A valine on an exposed strand edge stood at the centre of this site on a bacterial DUF427 domain-containing protein, with aromatic and charged residues around it. The starting design was an 87-residue minibinder. All structures and outcomes here came from computation, so better and worse describe predicted interfaces, not measured affinities.

Target sequence: MPFGHPDPDPVGPGQESVWDYPRPPRLEPVPERLRVVFDGATIADTVRGWRVLETSHPPTYYLHPDDIRPGAVVPAGGGSVCEWKGRAVYLDVVGPRLRAARAAWAYPRPDAAFAALAGHVAFYAGPMEACFVGEERVVPQPGGFYGGWITGRVVGPFKGEPGTMGW

Starting binder: MSPEERAARRLLRRMIEAALARPNWSDREAREIYQLLQRVARMSAERLGENRPRPPGHVDSNPDDPEVRELIEMYMRARELRLRAQQ

The predicted pose of the binder on its target:
Amino acid sequence: MPFGHPDPDPVGPGQESVWDYPRPPRLEPVPERLRVVFDGATIADTVRGWRVLETSHPPTYYLHPDDIRPGAVVPAGGGSVCEWKGRAVYLDVVGPRLRAARAAWAYPRPDAAFAALAGHVAFYAGPMEACFVGEERVVPQPGGFYGGWITGRVVGPFKGEPGTMGW
Amino acid sequence: MSPEERAARRLLRRMIEAALARPNWSDREAREIYQLLQRVARMSAERLGENRPRPPGHVDSNPDDPEVRELIEMYMRARELRLRAQQ
């Protein structure tokens, strides 16, 4: 209705368009190192992550629970449901001095197609000091609403700003 | 609450109750129910001024409106029964 599908940005060498991502979403392993920095500390550092690809969204990245600093994520209360992945729980991110409320999520019991995500943690990049895919600093998905991580590998336009909710 | 939201809630409840009684619902039916759930959740959130960030493709499972919370939990039960019935 009032909002149409935008024209996808041109795809350059080594790039991928979020508009070519599937629905239903696809799960794939991430060979690159993933890191999250909060409140002056590297709170997560994994080489065994996953990402989920879904039309219009930059990828969401999921970090292995054994590679997250003990106590850096704690239950926040509340949750949400996904038709494909199942029930998610929200987590606070806790640093030496600061706490970012509801800044991460996980699927304790994901659906079978997403079983590899069990216990892995995804982070909203905006409240973090920095997030990295390999050596590249992540730009948070625009609008502060969804938790996708933007790198130069990925082109949009990206869902997130007001006026894009129908994408 | 608008007549449109009230009607959408009634339809959603009927669809979920039918799905609970017949767990072999199709992929098309499953998508239709979820899309209506998303619409009901959005109308309720807009009416109540709620704007809670969530991952792509998610519906907040703890909205302030208790009927929407109930509908979400009924949907999740229907979905669980369907997944078990497909094995």

The binder's short strand, including H58 and V59, paired with the target strand around that valine, V81. The preceding loop, P53 to P56, lay against the target's Y90, W105, F145 and Y146, while the second and third helices reached target E83, R87 and D111. Every mutation below is in the binder, and each variant was compared with the template, the best design up to that point.

G57W+R79T changed a loop glycine that grazed target E54 and V81 to E83, and a third-helix arginine that hydrogen-bonded to the target's E83 backbone and formed a salt bridge with its D111. The pair was predicted to weaken binding severely. No reliable complex emerged; crowding by tryptophan, loss of the arginine's bonds, or both could have been responsible.

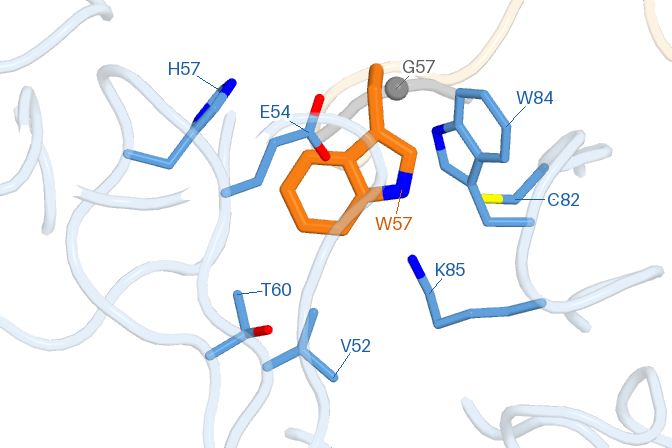
G57W near target E54, H57, C82 and W84, with the old side chain gray, the new one orange and target residues blue. Throughout, dashed lines are the polar contacts of just the one model drawn; the description keeps to bonds found in a majority of the models.

D60S+E73S replaced a strand aspartate that brushed target G79 and S80, and a third-helix glutamate paired with target R87. Binding was predicted to weaken sharply. S60 remained peripheral, S73 made no lasting contact, and the binder's P53 backbone switched its hydrogen bond from target R102 to Y90. Removing acids near target arginines was a plausible cost, though neither mutation was tested alone.

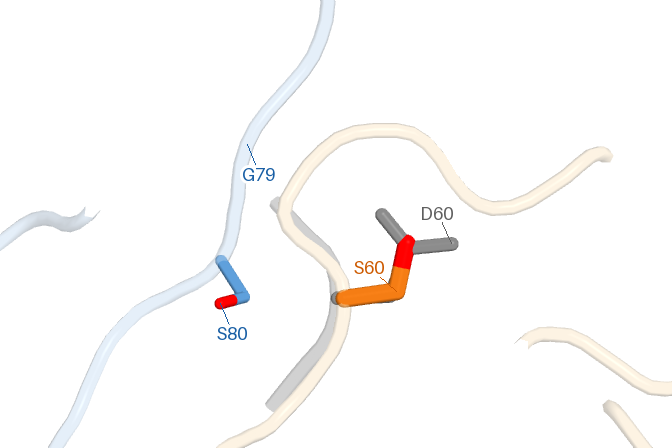
D60S beside target G79 and S80.

In R42M+P55L, the second-helix arginine had no steady partner, and the loop proline rested on target Y90 and W105. The variant was predicted to weaken binding. M42 reached target M165, and L55 added target Y124 to the proline's contacts, but binder P53 lost target R102 and F145, and binder Y34 lost its hydrogen bond. Leucine may have unsettled a loop that proline held in shape.

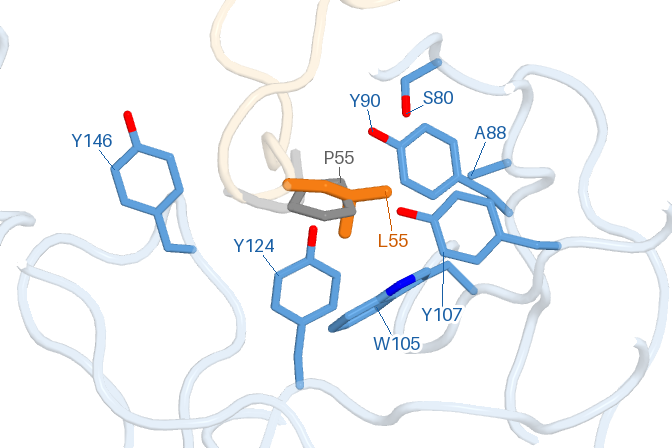
P55L among target Y90, W105, Y107 and Y124.

N62D put a charge on a loop residue just past the binder's strand, where asparagine skimmed target G78 and G79. It was predicted to strengthen binding and became the template. Aspartate only grazed target G79, so direct contacts did not explain the gain. A more favorable charge near target R102 was one possibility.

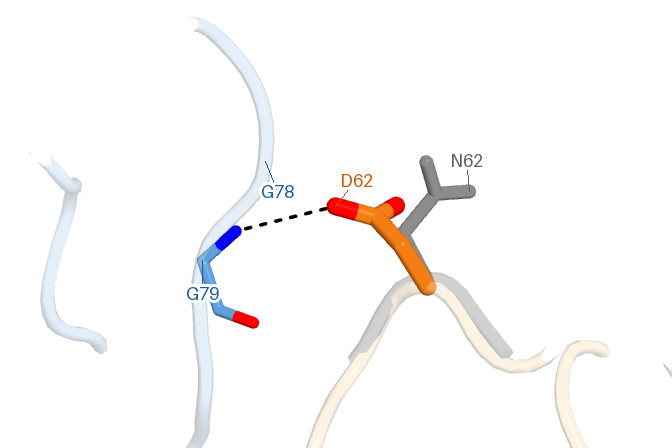
N62D next to target G78 and G79.

D62R+L83V reversed that charge and shortened a third-helix leucine at the fringe of target D111. Together they were predicted to weaken binding greatly. R62 settled against target G78, while V83 had no stable contact. The result was consistent with a preference for acid at 62, but the valine's share was unknown.

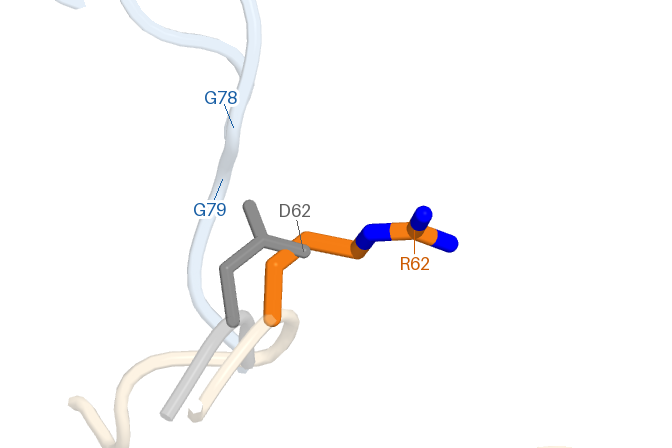
D62R next to target G78 and G79.

P53Y+Y75W enlarged a loop proline that lay against target Y124 and F145 and hydrogen-bonded through its backbone to target R102, along with a third-helix tyrosine that brushed target E83. The prediction was for much weaker binding. The binder could not be placed with confidence, perhaps because the larger rings did not fit or the loop lost its shape.

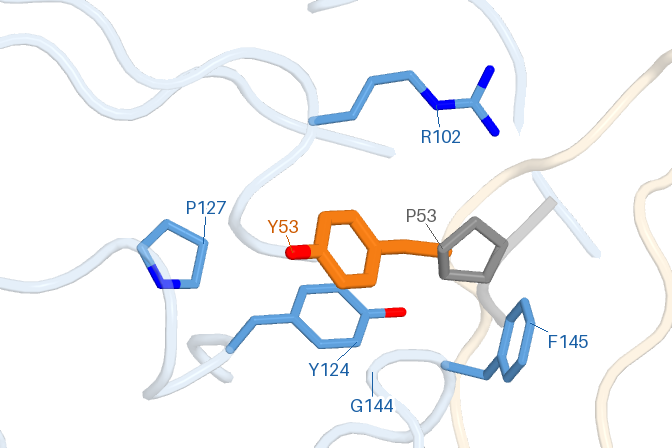
P53Y near target R102, Y124 and F145.

N51L+P53D changed the same proline and a loop asparagine at the edge of target F145. This too was predicted to weaken binding drastically. Without a dependable pose, no contacts could be assigned. Aspartate would be a poor match for aromatic faces, and the two proline replacements together suggested a need for its compact ring, although each came with a second mutation.

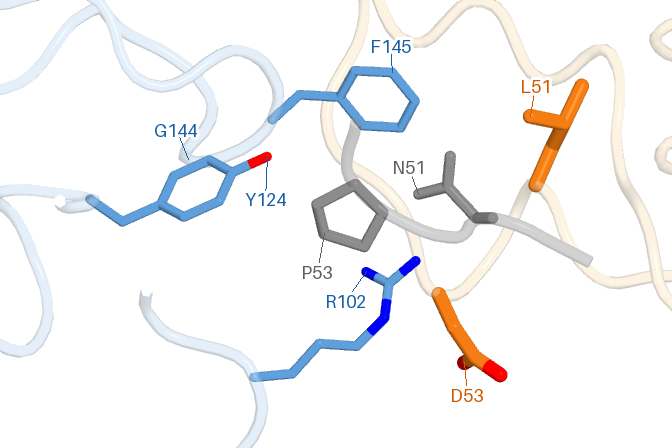
P53D and N51L, with the variant laid onto the earlier design's pose, near target R102, Y124 and F145.

P56A+Y75M trimmed the loop proline seated against target H57, T60 and Y146, and replaced the tyrosine bordering target E83. Predicted binding weakened. Alanine retained only target H57, and methionine found no steady partner. Binder D60 gained a salt bridge to target R102, but binder H58 and M76 lost packing on target V81 and R87, respectively. Alanine probably left the proline's niche underfilled.

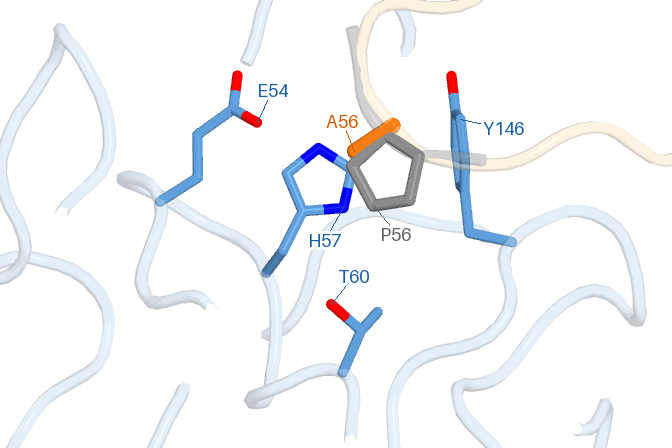
P56A facing target H57, T60 and Y146.

Y34F+I72V removed a second-helix hydroxyl bonded to the target's V81 backbone and shortened a third-helix isoleucine touching that valine. The combination was predicted to strengthen binding and was carried forward. F34 kept the tyrosine's packing on target E83, while V72 lost steady contact. Elsewhere, binder G57 formed a backbone hydrogen bond with target E83, and binder D60 paired with target R102. The smaller side chains may have let the strand seat better, though neither could be credited separately.

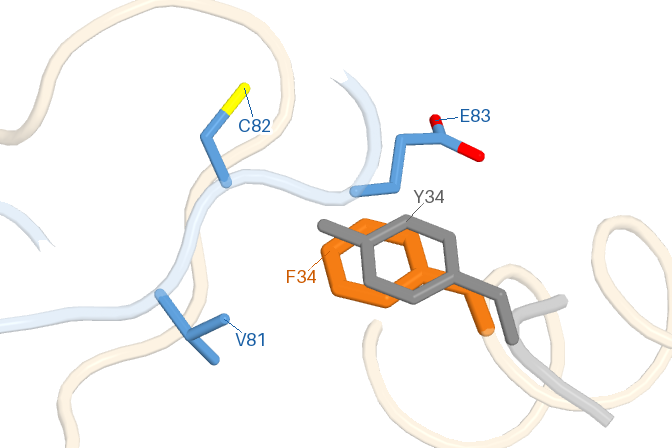
Y34F alongside target V81, C82 and E83.

R79E+L83F altered the third-helix arginine that held target E83 and D111, plus the leucine just within reach of D111. A large weakening of binding was predicted. The pose shifted, with E79 meeting target R87 and R109 and F83 making no lasting contact. The binder's loop also lost its backbone bonds to target R102 and E83. An acid facing an acidic patch likely drove the rearrangement.

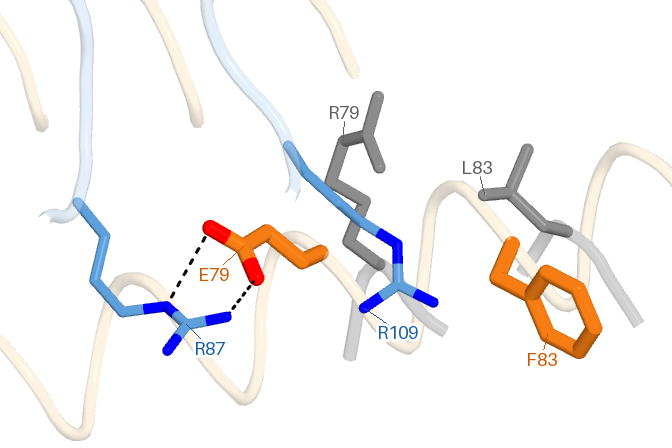
R79E and L83F, with the old binder laid onto the new pose, near target R87 and R109.

P56Q+Y75L exchanged the proline, now touching target H57 and Y146, and the tyrosine, now resting on target V81. These mutations were predicted to weaken binding. Q56 hydrogen-bonded to target E54 and H57 but left Y146, and both L75 and binder H58 lacked contact with target V81. New polar bonds apparently could not replace the lost packing at one or both positions.

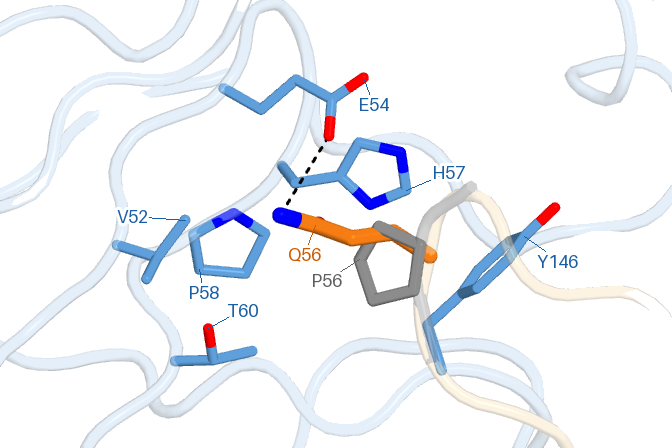
P56Q near target E54, H57 and Y146.

D60P removed the strand aspartate that now formed a salt bridge with target R102. On its own, it was predicted to weaken binding markedly. Proline merely brushed target G79 and S80. Binder D62 took over the salt bridge, but binder R52 and P53 lost target R102, and binder P55 lost target Y90. As with the earlier serine, the missing acid may have mattered, and proline could also have distorted the strand.

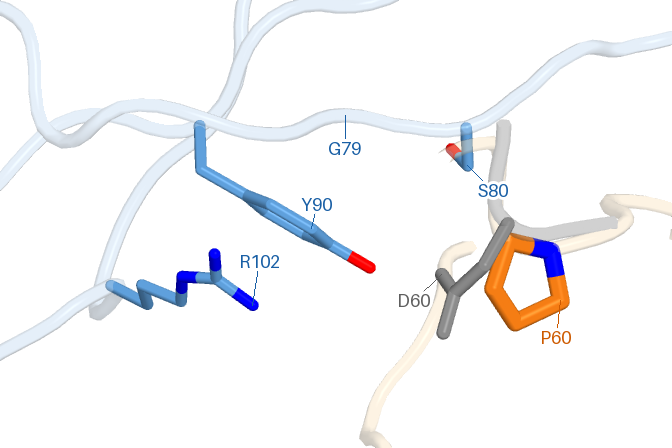
D60P among target G79, S80, Y90 and R102.

D62F placed an aromatic ring where aspartate lightly touched target G78 and G79. Binding was predicted to weaken. Phenylalanine found nothing to hold, binder S61 lost a hydrogen bond to the target's G79 backbone, and binder H58 came off target V81, despite some gains at binder D60 and V72. This position appeared to suit a small acid better than a bulky side chain.

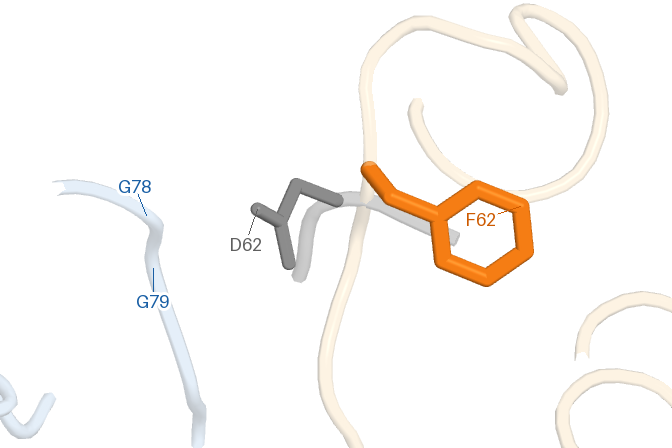
D62F by target G78 and G79.

R54V+P63L changed a loop arginine that lay on target F145 and made backbone hydrogen bonds to it and to target Y124, plus a loop proline with no steady contact. The variant was predicted to strengthen binding, making it the new template. V54 kept both interactions with F145 but not the bond to Y124, and L63 stayed clear of the target. Binder D62 and V72 gained packing on target G78 and V81, respectively. Valine's preference for an extended backbone may have helped, as may altered loop geometry at 63.

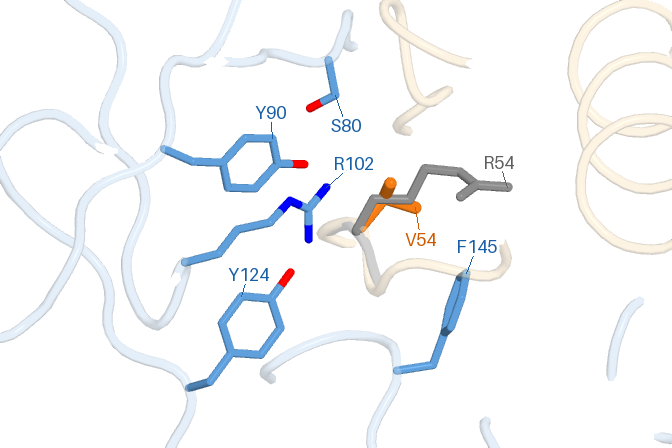
R54V near target R102, Y124 and F145.

G57H added a side chain to the loop glycine whose backbone bonded to target E83. Predicted binding was essentially unchanged, and the template stayed. The histidine preserved that bond, hydrogen-bonded to target R23 and packed against target R23 and W84. There was evidently room for a side chain here, but the added contacts brought no net benefit.

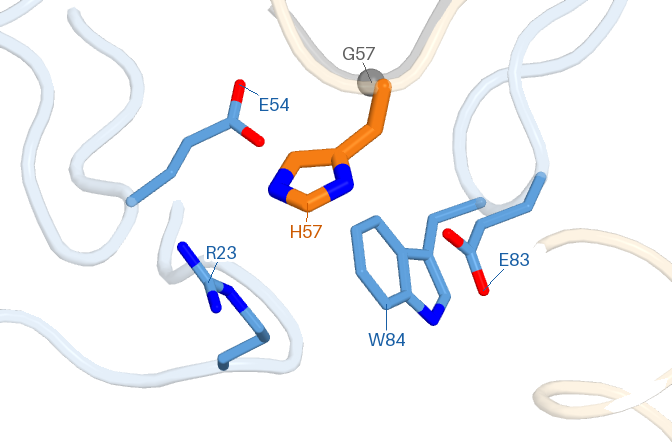
G57H with target R23, E54, E83 and W84.

R52A shortened a loop arginine that lay against target R102 despite their like charges. It was predicted to leave binding about the same and was not kept. Alanine only skimmed target R102 and F145, so relief from repulsion may have balanced the lost packing.

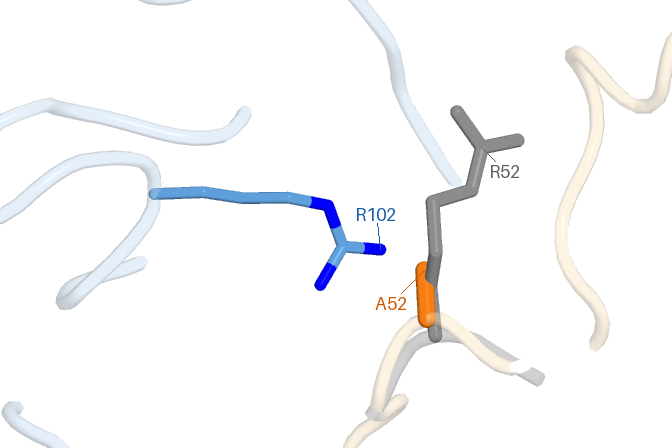
R52A beside target R102.

N51I+P55I replaced the asparagine bordering target F145 and the proline on target Y90 and W105. The pair was predicted to weaken binding substantially. I51 had no steady contact, whereas I55 kept both aromatics and added a backbone bond to target Y124. However, binder P53 and G57 lost their bonds to target R102 and E83. As with leucine at 55, hydrophobic contact seemed insufficient without proline's constraint, though both tests included another mutation.

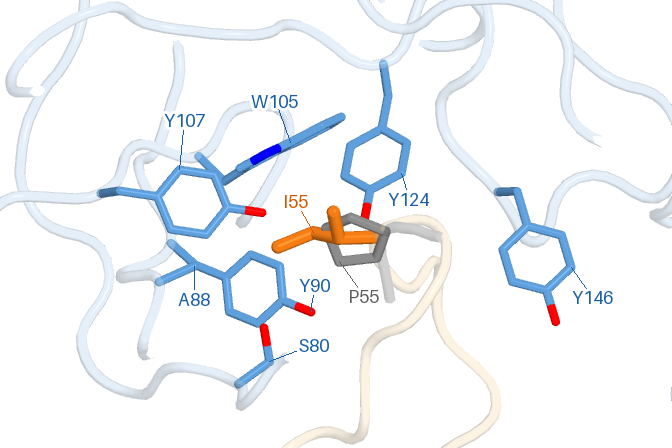
P55I among target Y90, W105, Y107 and Y124.

The best design combined Y34F, R54V, N62D, P63L and I72V. It had a confidently modelled interface and was predicted to bind much more strongly than the starting design.

Final binder: MSPEERAARRLLRRMIEAALARPNWSDREAREIFQLLQRVARMSAERLGENRPVPPGHVDSDLDDPEVRELVEMYMRARELRLRAQQ

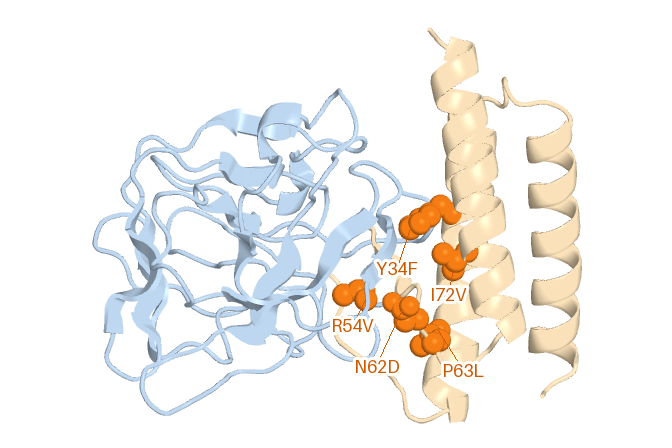
The final complex, with the target pale blue, the binder pale orange and side chains that differ from the start as orange spheres.

For this target, the predictions favored backbone pairing with its G79, V81, E83 and F145, supported by compact side chains. Binder prolines at 53, 55 and 56 suited the aromatic surface of target Y124, F145, Y90, W105 and Y146, although every replacement was tested with another mutation. Binder H58, S61 and M76 were never varied, but supplied hydrogen bonds or packing around target S80, V81 and Y107. Phenylalanine at 34 with valine at 72 was favored, as was valine at 54 with leucine at 63.

The preferred charges were aspartate at binder positions 60 and 62 and, on less direct evidence, glutamate at 73 facing target R87 and arginine at 79 facing target D111. Binder positions 52 and 57 tolerated alanine and histidine, respectively. The predictions argued against proline at 60, bulky residues at 62, charge reversal at 79, and adding side-chain contacts at the expense of the loop's backbone hydrogen bonds.